# A minibinder against DNA-3-methyladenine glycosylase II

The surface the binder covers is a group of helices and connecting loops on DNA-3-methyladenine glycosylase II, a DNA repair enzyme from Alphaproteobacteria. It mixes polar, hydrophobic and charged side chains. All structures and outcomes here are computed, so each mutation's effect is inferred from modelling and never measured.

Target sequence: MAKLTREILRRGVKHLAKKDNDIKMFISKYGLPHLRLRAANFESLVQIICSQQVSTVVASTIFKRIQKLEKQLSPEFISGLSVETLRDTGLSYSKVGYIKGIAGEIVSGKFNLRGLSYLSDEEVVLEMSKQKGIGRWTSQMYLIFALGRPDIWPINDLGVVKGIIGLKKLEQFETGSKEISNLGDMYRPWRSIAARVFWQYQNISKVVSKVEPQLSNSVRD

Starting binder, 63 residues: MSYYASIEFDDVKDLVEADENMLGPEETIEMYKKQIKEPDDEELRELGREAIRYIKEKHGISD

Co-folded model of the target and the binder:
Amino acid sequence: MAKLTREILRRGVKHLAKKDNDIKMFISKYGLPHLRLRAANFESLVQIICSQQVSTVVASTIFKRIQKLEKQLSPEFISGLSVETLRDTGLSYSKVGYIKGIAGEIVSGKFNLRGLSYLSDEEVVLEMSKQKGIGRWTSQMYLIFALGRPDIWPINDLGVVKGIIGLKKLEQFETGSKEISNLGDMYRPWRSIAARVFWQYQNISKVVSKVEPQLSNSVRD
Amino acid sequence: MSYYASIEFDDVKDLVEADENMLGPEETIEMYKKQIKEPDDEELRELGREAIRYIKEKHGISD
Repeated sequence: MAKLTREILRRGVKHLAKKDNDIKMFISKYGLPHLRLRAANFESLVQIICSQQVSTVVASTIFKRIQKLEKQLSPEFISGLSVETLRDTGLSYSKVGYIKGIAGEIVSGKFNLRGLSYLSDEEVVLEMSKQKGIGRWTSQMYLIFALGRPDIWPINDLGVVKGIIGLKKLEQFETGSKEISNLGDMYRPWRSIAARVFWQYQNISKVVSKVEPQLSNSVRD
Repeated sequence: MSYYASIEFDDVKDLVEADENMLGPEETIEMYKKQIKEPDDEELRELGREAIRYIKEKHGISD
């Protein structure tokens, strides 16, 4: 599966703008959304787990503390750390367990993180969700931002849902996921690019941030 | 004693605004309120309190 590039993003946005006038008007005013890619590695997965169910401040602080433990966060390094060392970063006991457990599964060969790039989007969700502490939201964040997959519809993310409601001017205050889920069909095969537009809309419509938003886990699997 | 450098609120203000942009002020306040109870880390709790205060003052929200 090809990782999203700036060129593919531009083509996808052009396609979406032809299909959706609200997206067209947004792009005309604000330009292309940010690409927002991370390396497809264990460190990126740790960063996403840090973001589960906490504020961006807490997630960023904890992840920066973890990064100070070692220059490159490998599964081998993390699996060898004491629980106490990881707890001292501010991680919950549950997240320490998730991160160490996942690290151990990678080291033992039971979880092939590098091999995910060869799987389909749904196969990635299924494989990642076998790991304790990884659900659909975390899998979809990894697909979108680490694997750069172009056609993920991440309606478990509250920021994207709020962006959809706002930009599309949904008047019925639709909280039903079926209407929003079905809306994604018009954005195929570029649903991850559409999601980036909706995240960008939500960020710009209120306050410009210099920091890439950490996604709230309030709508976690 | 933590081995990590102290974090001033001004250093994370942009992160608070990013949360507010994504969730809106009311939901962001609720998120920080829950997190004050969960982190076993006084520095993170104080940042959460300052974030709540900042959002409330910015939007005229009373306690």

Each mutant is built on the best design so far, the current lead, and compared with it. The starting binder, which the model cannot place reliably on the target, is the initial lead.

## The binder's helices and N-terminal loop

With proline in place of Leu23 in helix 1 and leucine in place of Tyr32 in helix 2, the binder is predicted to engage the target less strongly than the current lead. Neither design has a trustworthy placement, so contacts cannot explain the drop. Both mutations are discarded.

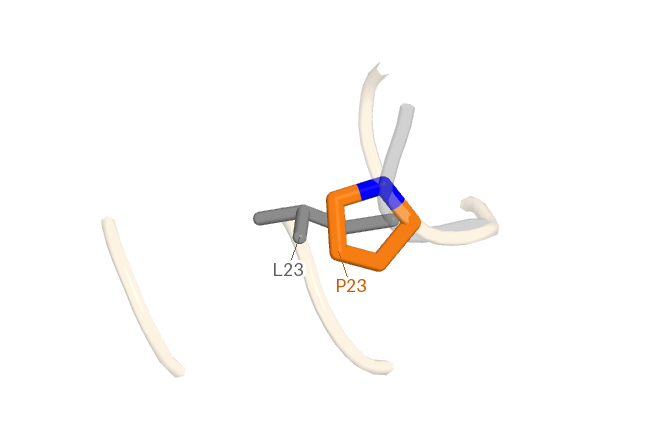
Proline in place of Leu23, with the old binder laid onto the new pose; close-ups show old side chains gray, new ones orange and target residues blue, though none is near enough here. Dashes in these pictures mark polar contacts in a single prediction; the discussion ignores those that don't recur across predictions.

Taken alone, threonine in place of Ser6, in the N-terminal loop, may well leave predicted binding about as tight as before. The threonine adds a methyl group but finds no lasting partner on the target. Serine stays.

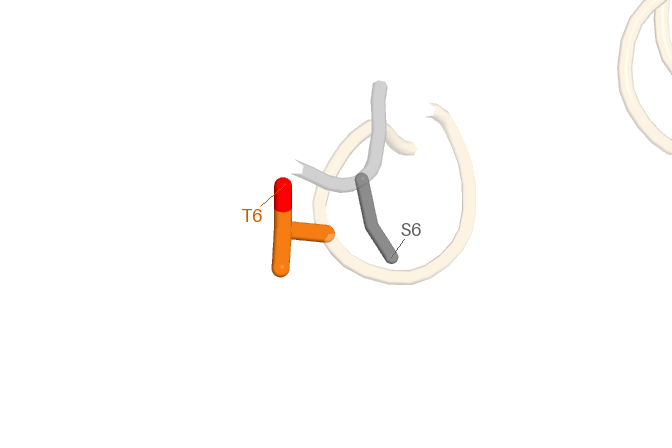
Threonine in place of Ser6, with no target residue near enough to draw.

With arginine in place of Tyr32, computed affinity decreases. An aromatic ring gives way to a flexible positive side chain, but the binder remains unplaced, leaving the cause open. Tyrosine stays.

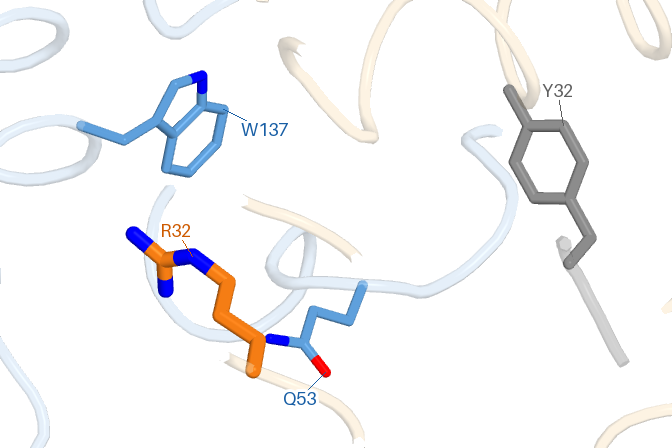
Arginine in place of Tyr32 near the target's Gln53 and Trp137, with the old binder laid onto the new pose.

The model estimates that isoleucine in place of Glu17, in helix 1, hardly changes binding. The isoleucine only grazes the target's Val207 and Val208, perhaps burying too little surface to matter. It is not kept.

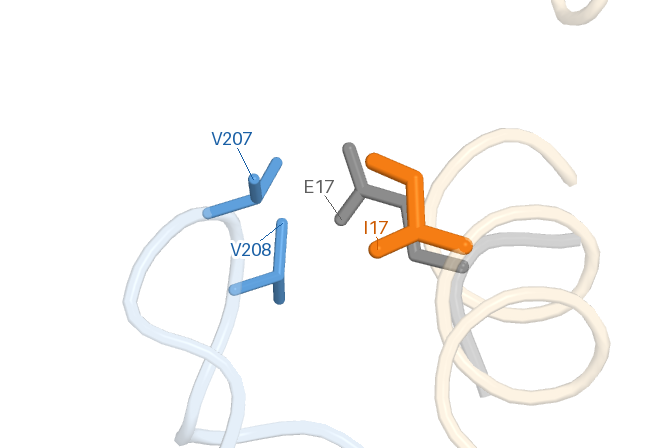
Isoleucine in place of Glu17, beside the target's Val207 and Val208.

The predicted effect of tyrosine in place of Asp19, also in helix 1, is a reduction in binding. A small acid becomes a bulky aromatic, but no dependable contacts show why this hurts. Aspartate stays.

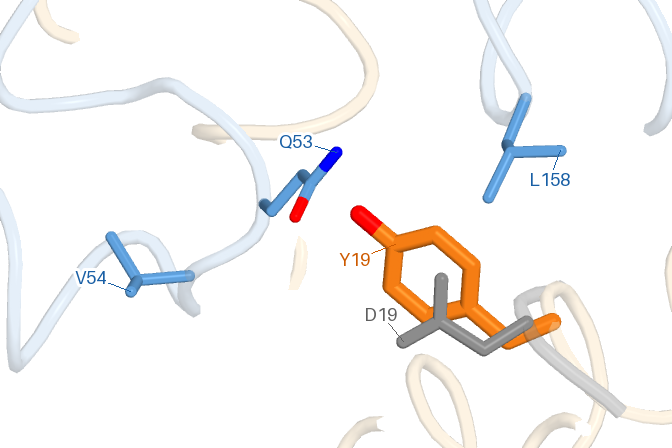
Tyrosine in place of Asp19 near the target's Gln53, Val54 and Leu158, with the old binder laid onto the new pose.

Tryptophan in place of Glu43, in helix 3, weakens predicted binding. The large ring brings no settled docking position and so no structural explanation. The lead is unchanged.

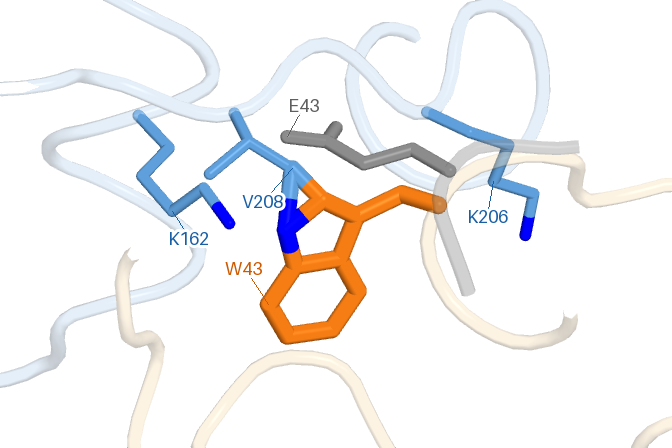
Tryptophan in place of Glu43 near the target's Lys162, Lys206 and Val208, with the old binder laid onto the new pose.

The mutant with proline in place of Asp19 and isoleucine in place of Leu23 is expected to engage the target less strongly than the current lead. Proline can disrupt a helix, but the placement is uncertain and neither mutation can be singled out. Both are dropped.

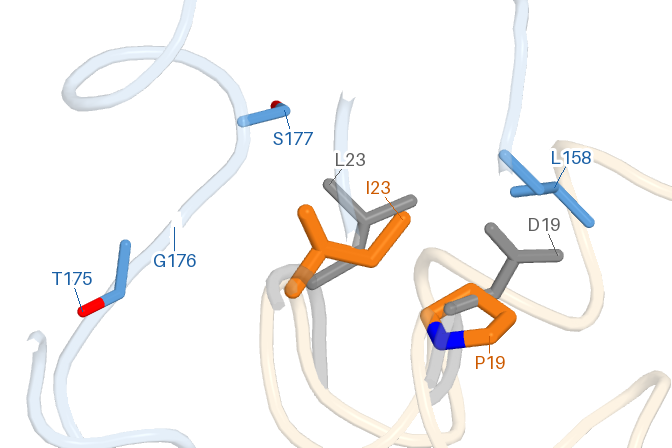
Proline in place of Asp19 and isoleucine in place of Leu23 near the target's Leu158, Thr175, Gly176 and Ser177, with the old binder laid onto the new pose.

## Helix 2, helix 1 and the N-terminus

On its own, glutamate in place of Gln35, in helix 2, is predicted to make the binder hold far more tightly than the current lead. The binder now takes a definite position. Glu35 hydrogen bonds to both the backbone and the side chain of the target's Ser55, and packs against Ser55 and Val58.

Glutamate is about the size of glutamine, but its carboxylate offers two charged acceptors. Ser55 lies at the start of a target helix, where exposed backbone NH groups often welcome a negative charge, and this plausibly anchors the binder. The mutant becomes the current lead.

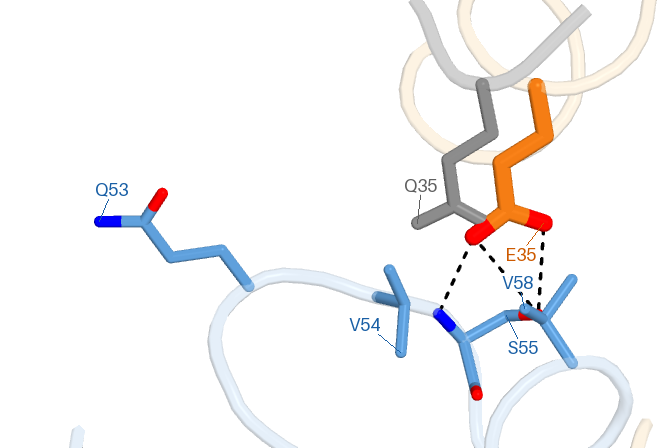
Glutamate in place of Gln35, with the target's Gln53, Val54, Ser55 and Val58.

With valine in place of Leu23, modelled affinity decreases. Leucine rests against the target's Leu158, while valine touches both Leu158 and Lys162, and the binder's Glu27 also reaches Leu158. However, the binder's Ile7, Asn21 and Leu47 lose their packing against Thr61, Asn203 and Val57, respectively. These scattered losses may outweigh the local gain. Leucine stays.

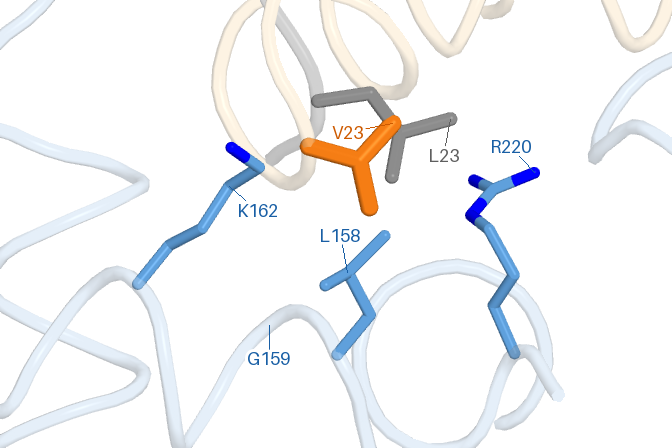
Valine in place of Leu23, with the target's Leu158, Gly159, Lys162 and Arg220.

The model estimates that asparagine in place of Tyr3, in the N-terminal loop, leaves binding about the same. Tyrosine merely brushes the target's Lys68 and asparagine makes no persistent contact, so there seems little to lose in this pose. Tyrosine is retained.

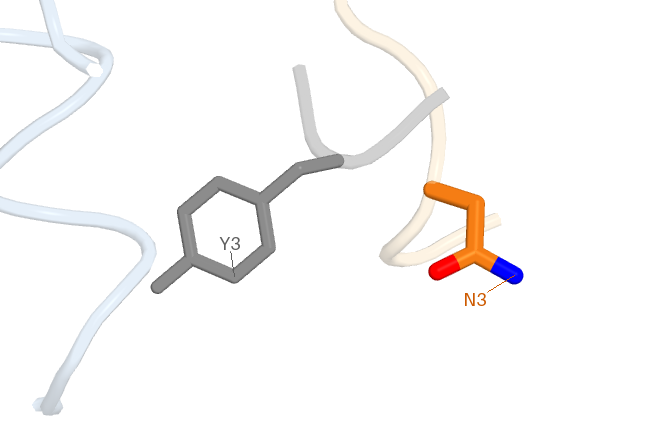
Asparagine in place of Tyr3, with the old binder laid onto the new pose and no target residue near enough to draw.

## The faces of helices 3 and 1

The computed effect of arginine in place of Glu43 is a large reduction in binding. Glu43 forms a salt bridge with the target's Arg65, whereas the mutant cannot be placed with confidence. The likely cause is that an attraction has become a repulsion between two positive charges. Glutamate stays.

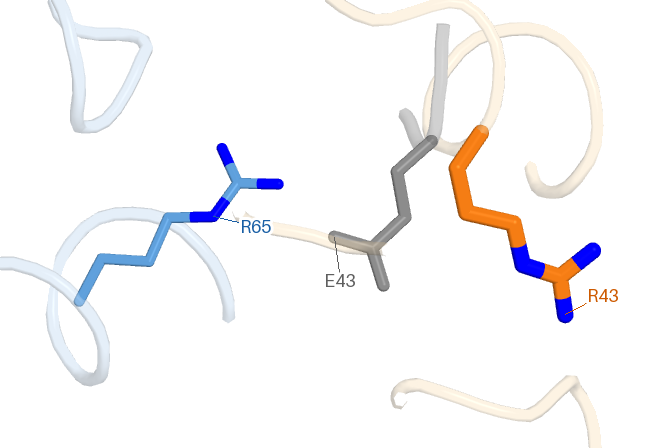
Arginine in place of Glu43 by the target's Arg65, with the mutant laid onto the earlier pose.

Alanine in place of Asp19, together with tryptophan in place of His59 in helix 3, greatly weakens predicted binding. Asp19 packs against the target's Ser55 and Thr56 and hydrogen bonds to the backbone and side chain of Thr56, while His59 has no regular partner. The mutant loses its defined position. Alanine cannot make those side-chain bonds, which makes it the likelier culprit, but the two effects are not separated. Neither mutation is kept.

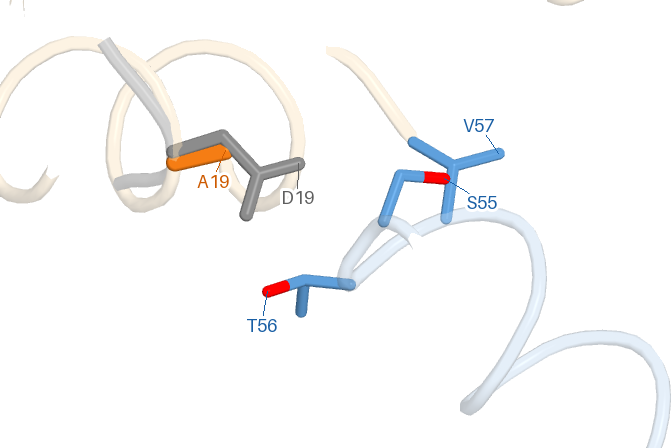
Alanine in place of Asp19 by the target's Ser55, Thr56 and Val57, with the mutant laid onto the earlier pose.

With leucine in place of Gly48, in helix 3, the binder is predicted to engage the target more strongly than the current lead. Glycine has no side chain and no stable contact, whereas leucine packs against the target's Val58. Elsewhere the binder's Val16 meets Val57, and Asp19 adds a hydrogen bond to the Val57 backbone. The binder's Tyr32 and Leu47 lose Val57, and its Met22 loses Trp199.

Covering a hydrophobic valine probably helps, as may leucine's greater preference for helices. This mutant becomes the current lead.

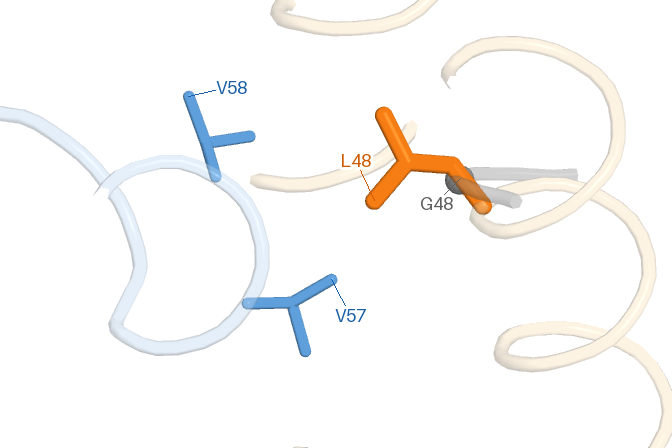
Leucine in place of Gly48, with the target's Val57 and Val58.

Taken alone, threonine in place of Asp19 may well bind far less tightly, according to the prediction. Threonine keeps a hydrogen bond to the target's Thr56, but loses the bonds to the Thr56 and Val57 backbone and the packing against Ser55 and Thr56. The binder shifts, gaining contacts with Lys64 and Val57 while giving up others, including the salt bridge from its Glu27 to Lys162. A neutral hydroxyl seems a poor substitute for a carboxylate at the start of this target helix. Aspartate stays.

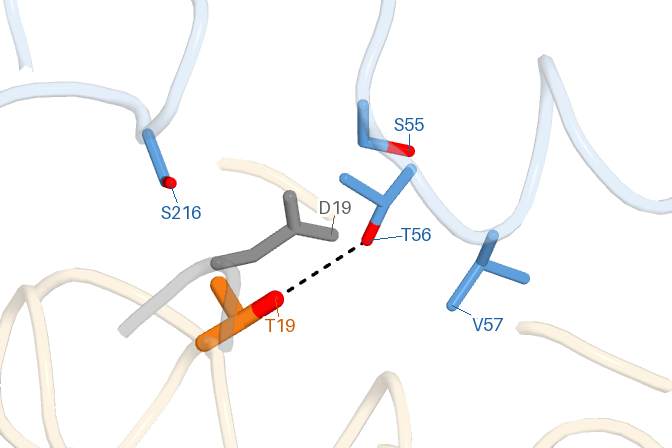
Threonine in place of Asp19, with the target's Ser55, Thr56, Val57 and Ser216.

With arginine in place of Glu43, now in the lead carrying Leu48, predicted affinity decreases sharply. The salt bridge to the target's Arg65 is again lost, along with any reliable placement, consistent with charge repulsion. The mutation is discarded.

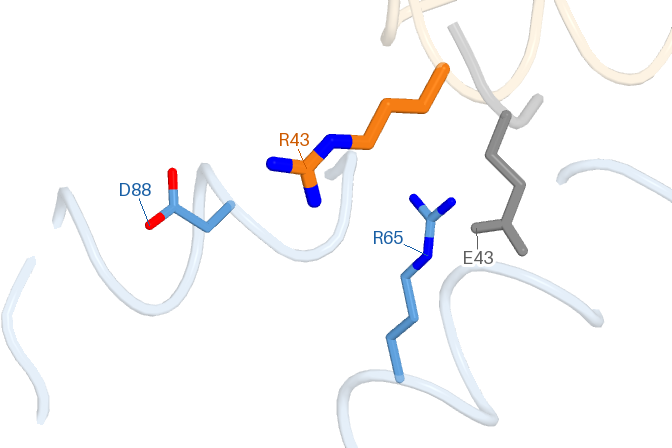
Arginine in place of Glu43, with the target's Arg65 and Asp88.

## Helices 1 and 2 and the N-terminal loop

The model estimates that phenylalanine in place of Leu15, in helix 1, and tyrosine in place of Glu35 together greatly diminish binding. Phenylalanine keeps leucine's packing against the target's Thr56 and Val57 and adds Ser60. Tyrosine still bonds to the Ser55 backbone and touches Val58, but loses the bond to the Ser55 side chain.

Among other changes, the binder's Leu48 leaves Val58 and its Glu27 loses the bridge to Lys162. Either the missing carboxylate or the added bulk could be responsible. Both mutations are dropped.

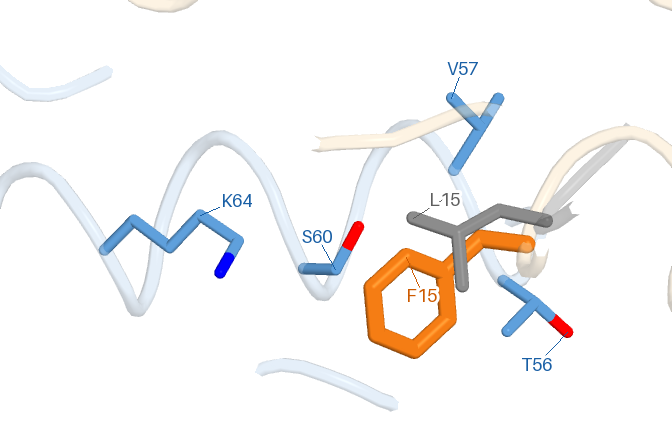
Phenylalanine in place of Leu15, with the target's Thr56, Val57, Ser60 and Lys64.

The predicted effect of proline in place of Val12 and valine in place of Ala18, both in helix 1, is an improvement in binding. Local contacts explain little. Val12 only skims the target's Val57 and proline makes no sustained contact, while Val18 lightly touches Thr56 as well as the Asn203 that alanine already grazed.

The binder shifts, however. Its Met1 now packs against the target's Leu158, and its Ser2 bonds to the Gln53 backbone and lies against Trp137, while contacts with Val57, Gln202 and Lys206 are lost. The newly engaged N-terminus may account for the gain, though neither mutation can take sole credit. Both are carried forward.

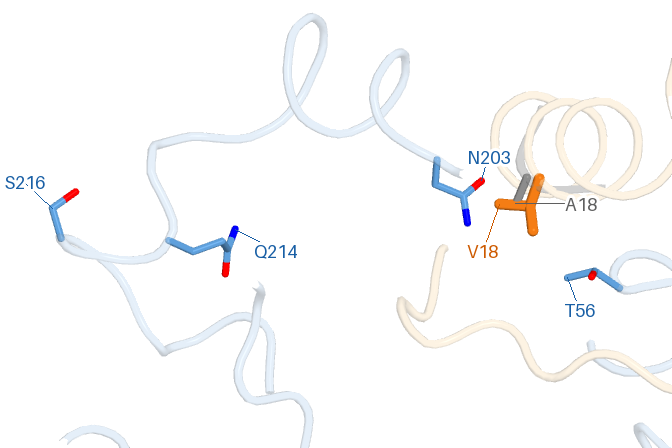
Valine in place of Ala18, with the target's Thr56, Asn203, Gln214 and Ser216.

Threonine in place of Ser6, tried in this lead, severely weakens predicted binding. Ser6 now packs against the target's Phe145, and the mutant has no dependable placement. The same mutation was about neutral when it made no lasting contact, which suggests that the extra methyl group is hard to accommodate once the loop lies against the target. Serine stays.

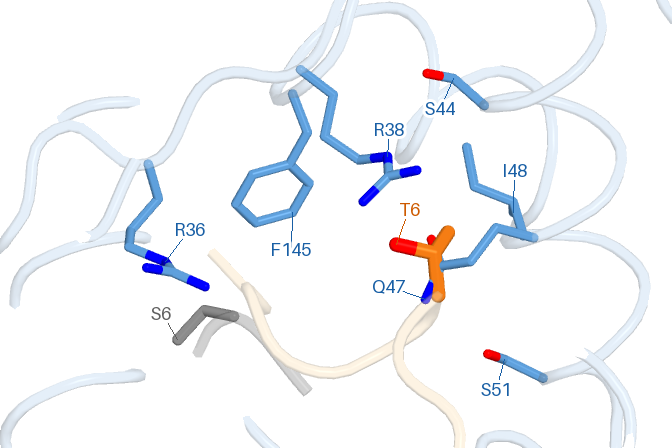
Threonine in place of Ser6 near the target's Arg36, Gln47, Ile48 and Phe145, with the mutant laid onto the earlier pose.

## What this surface asks of a binder

The best design carries Pro12, Val18, Glu35 and Leu48. It is predicted to bind far better than the starting binder, with a confidently modelled interface.

Final binder: MSYYASIEFDDPKDLVEVDENMLGPEETIEMYKKEIKEPDDEELRELLREAIRYIKEKHGISD

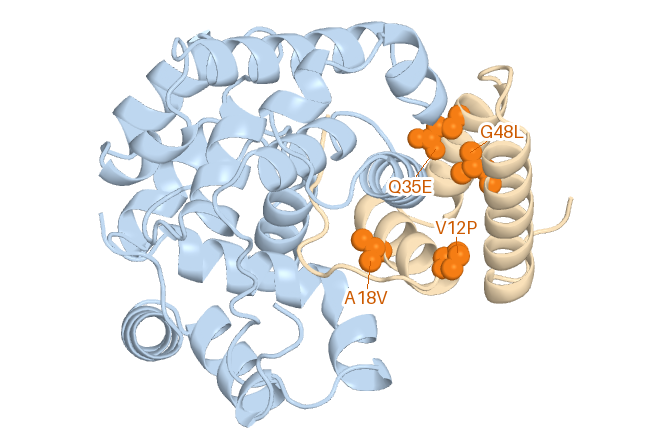
The whole final complex, with the target pale blue, the binder pale orange and side chains that differ from the start as orange spheres.

Above all, the predictions favor two carboxylates at the start of the target helix spanning Ser55 to Val58: the binder's Glu35 on Ser55, and its Asp19 on Thr56 and the Val57 backbone. Around them they favor aliphatic side chains, with Leu48 covering Val57 and Val58 alongside Leu15, Leu44 and Leu47. Position 43 should stay acidic, facing the target's Arg65.

The final model also pairs the binder's Glu8, Asp10 and Asp41 with Arg38, Lys64 and Arg65, and its Asp14 and Glu17 with Lys206. The binder's Tyr4 nestles among Ile48, Trp137, Met141 and Phe145. None of these contacts was tested by mutation in this pose.

The predictions argue against a positive charge at position 43, removing the acid at 19, valine at 23, paired aromatics at 15 and 35, and threonine at 6 once that position lies against the target's Phe145.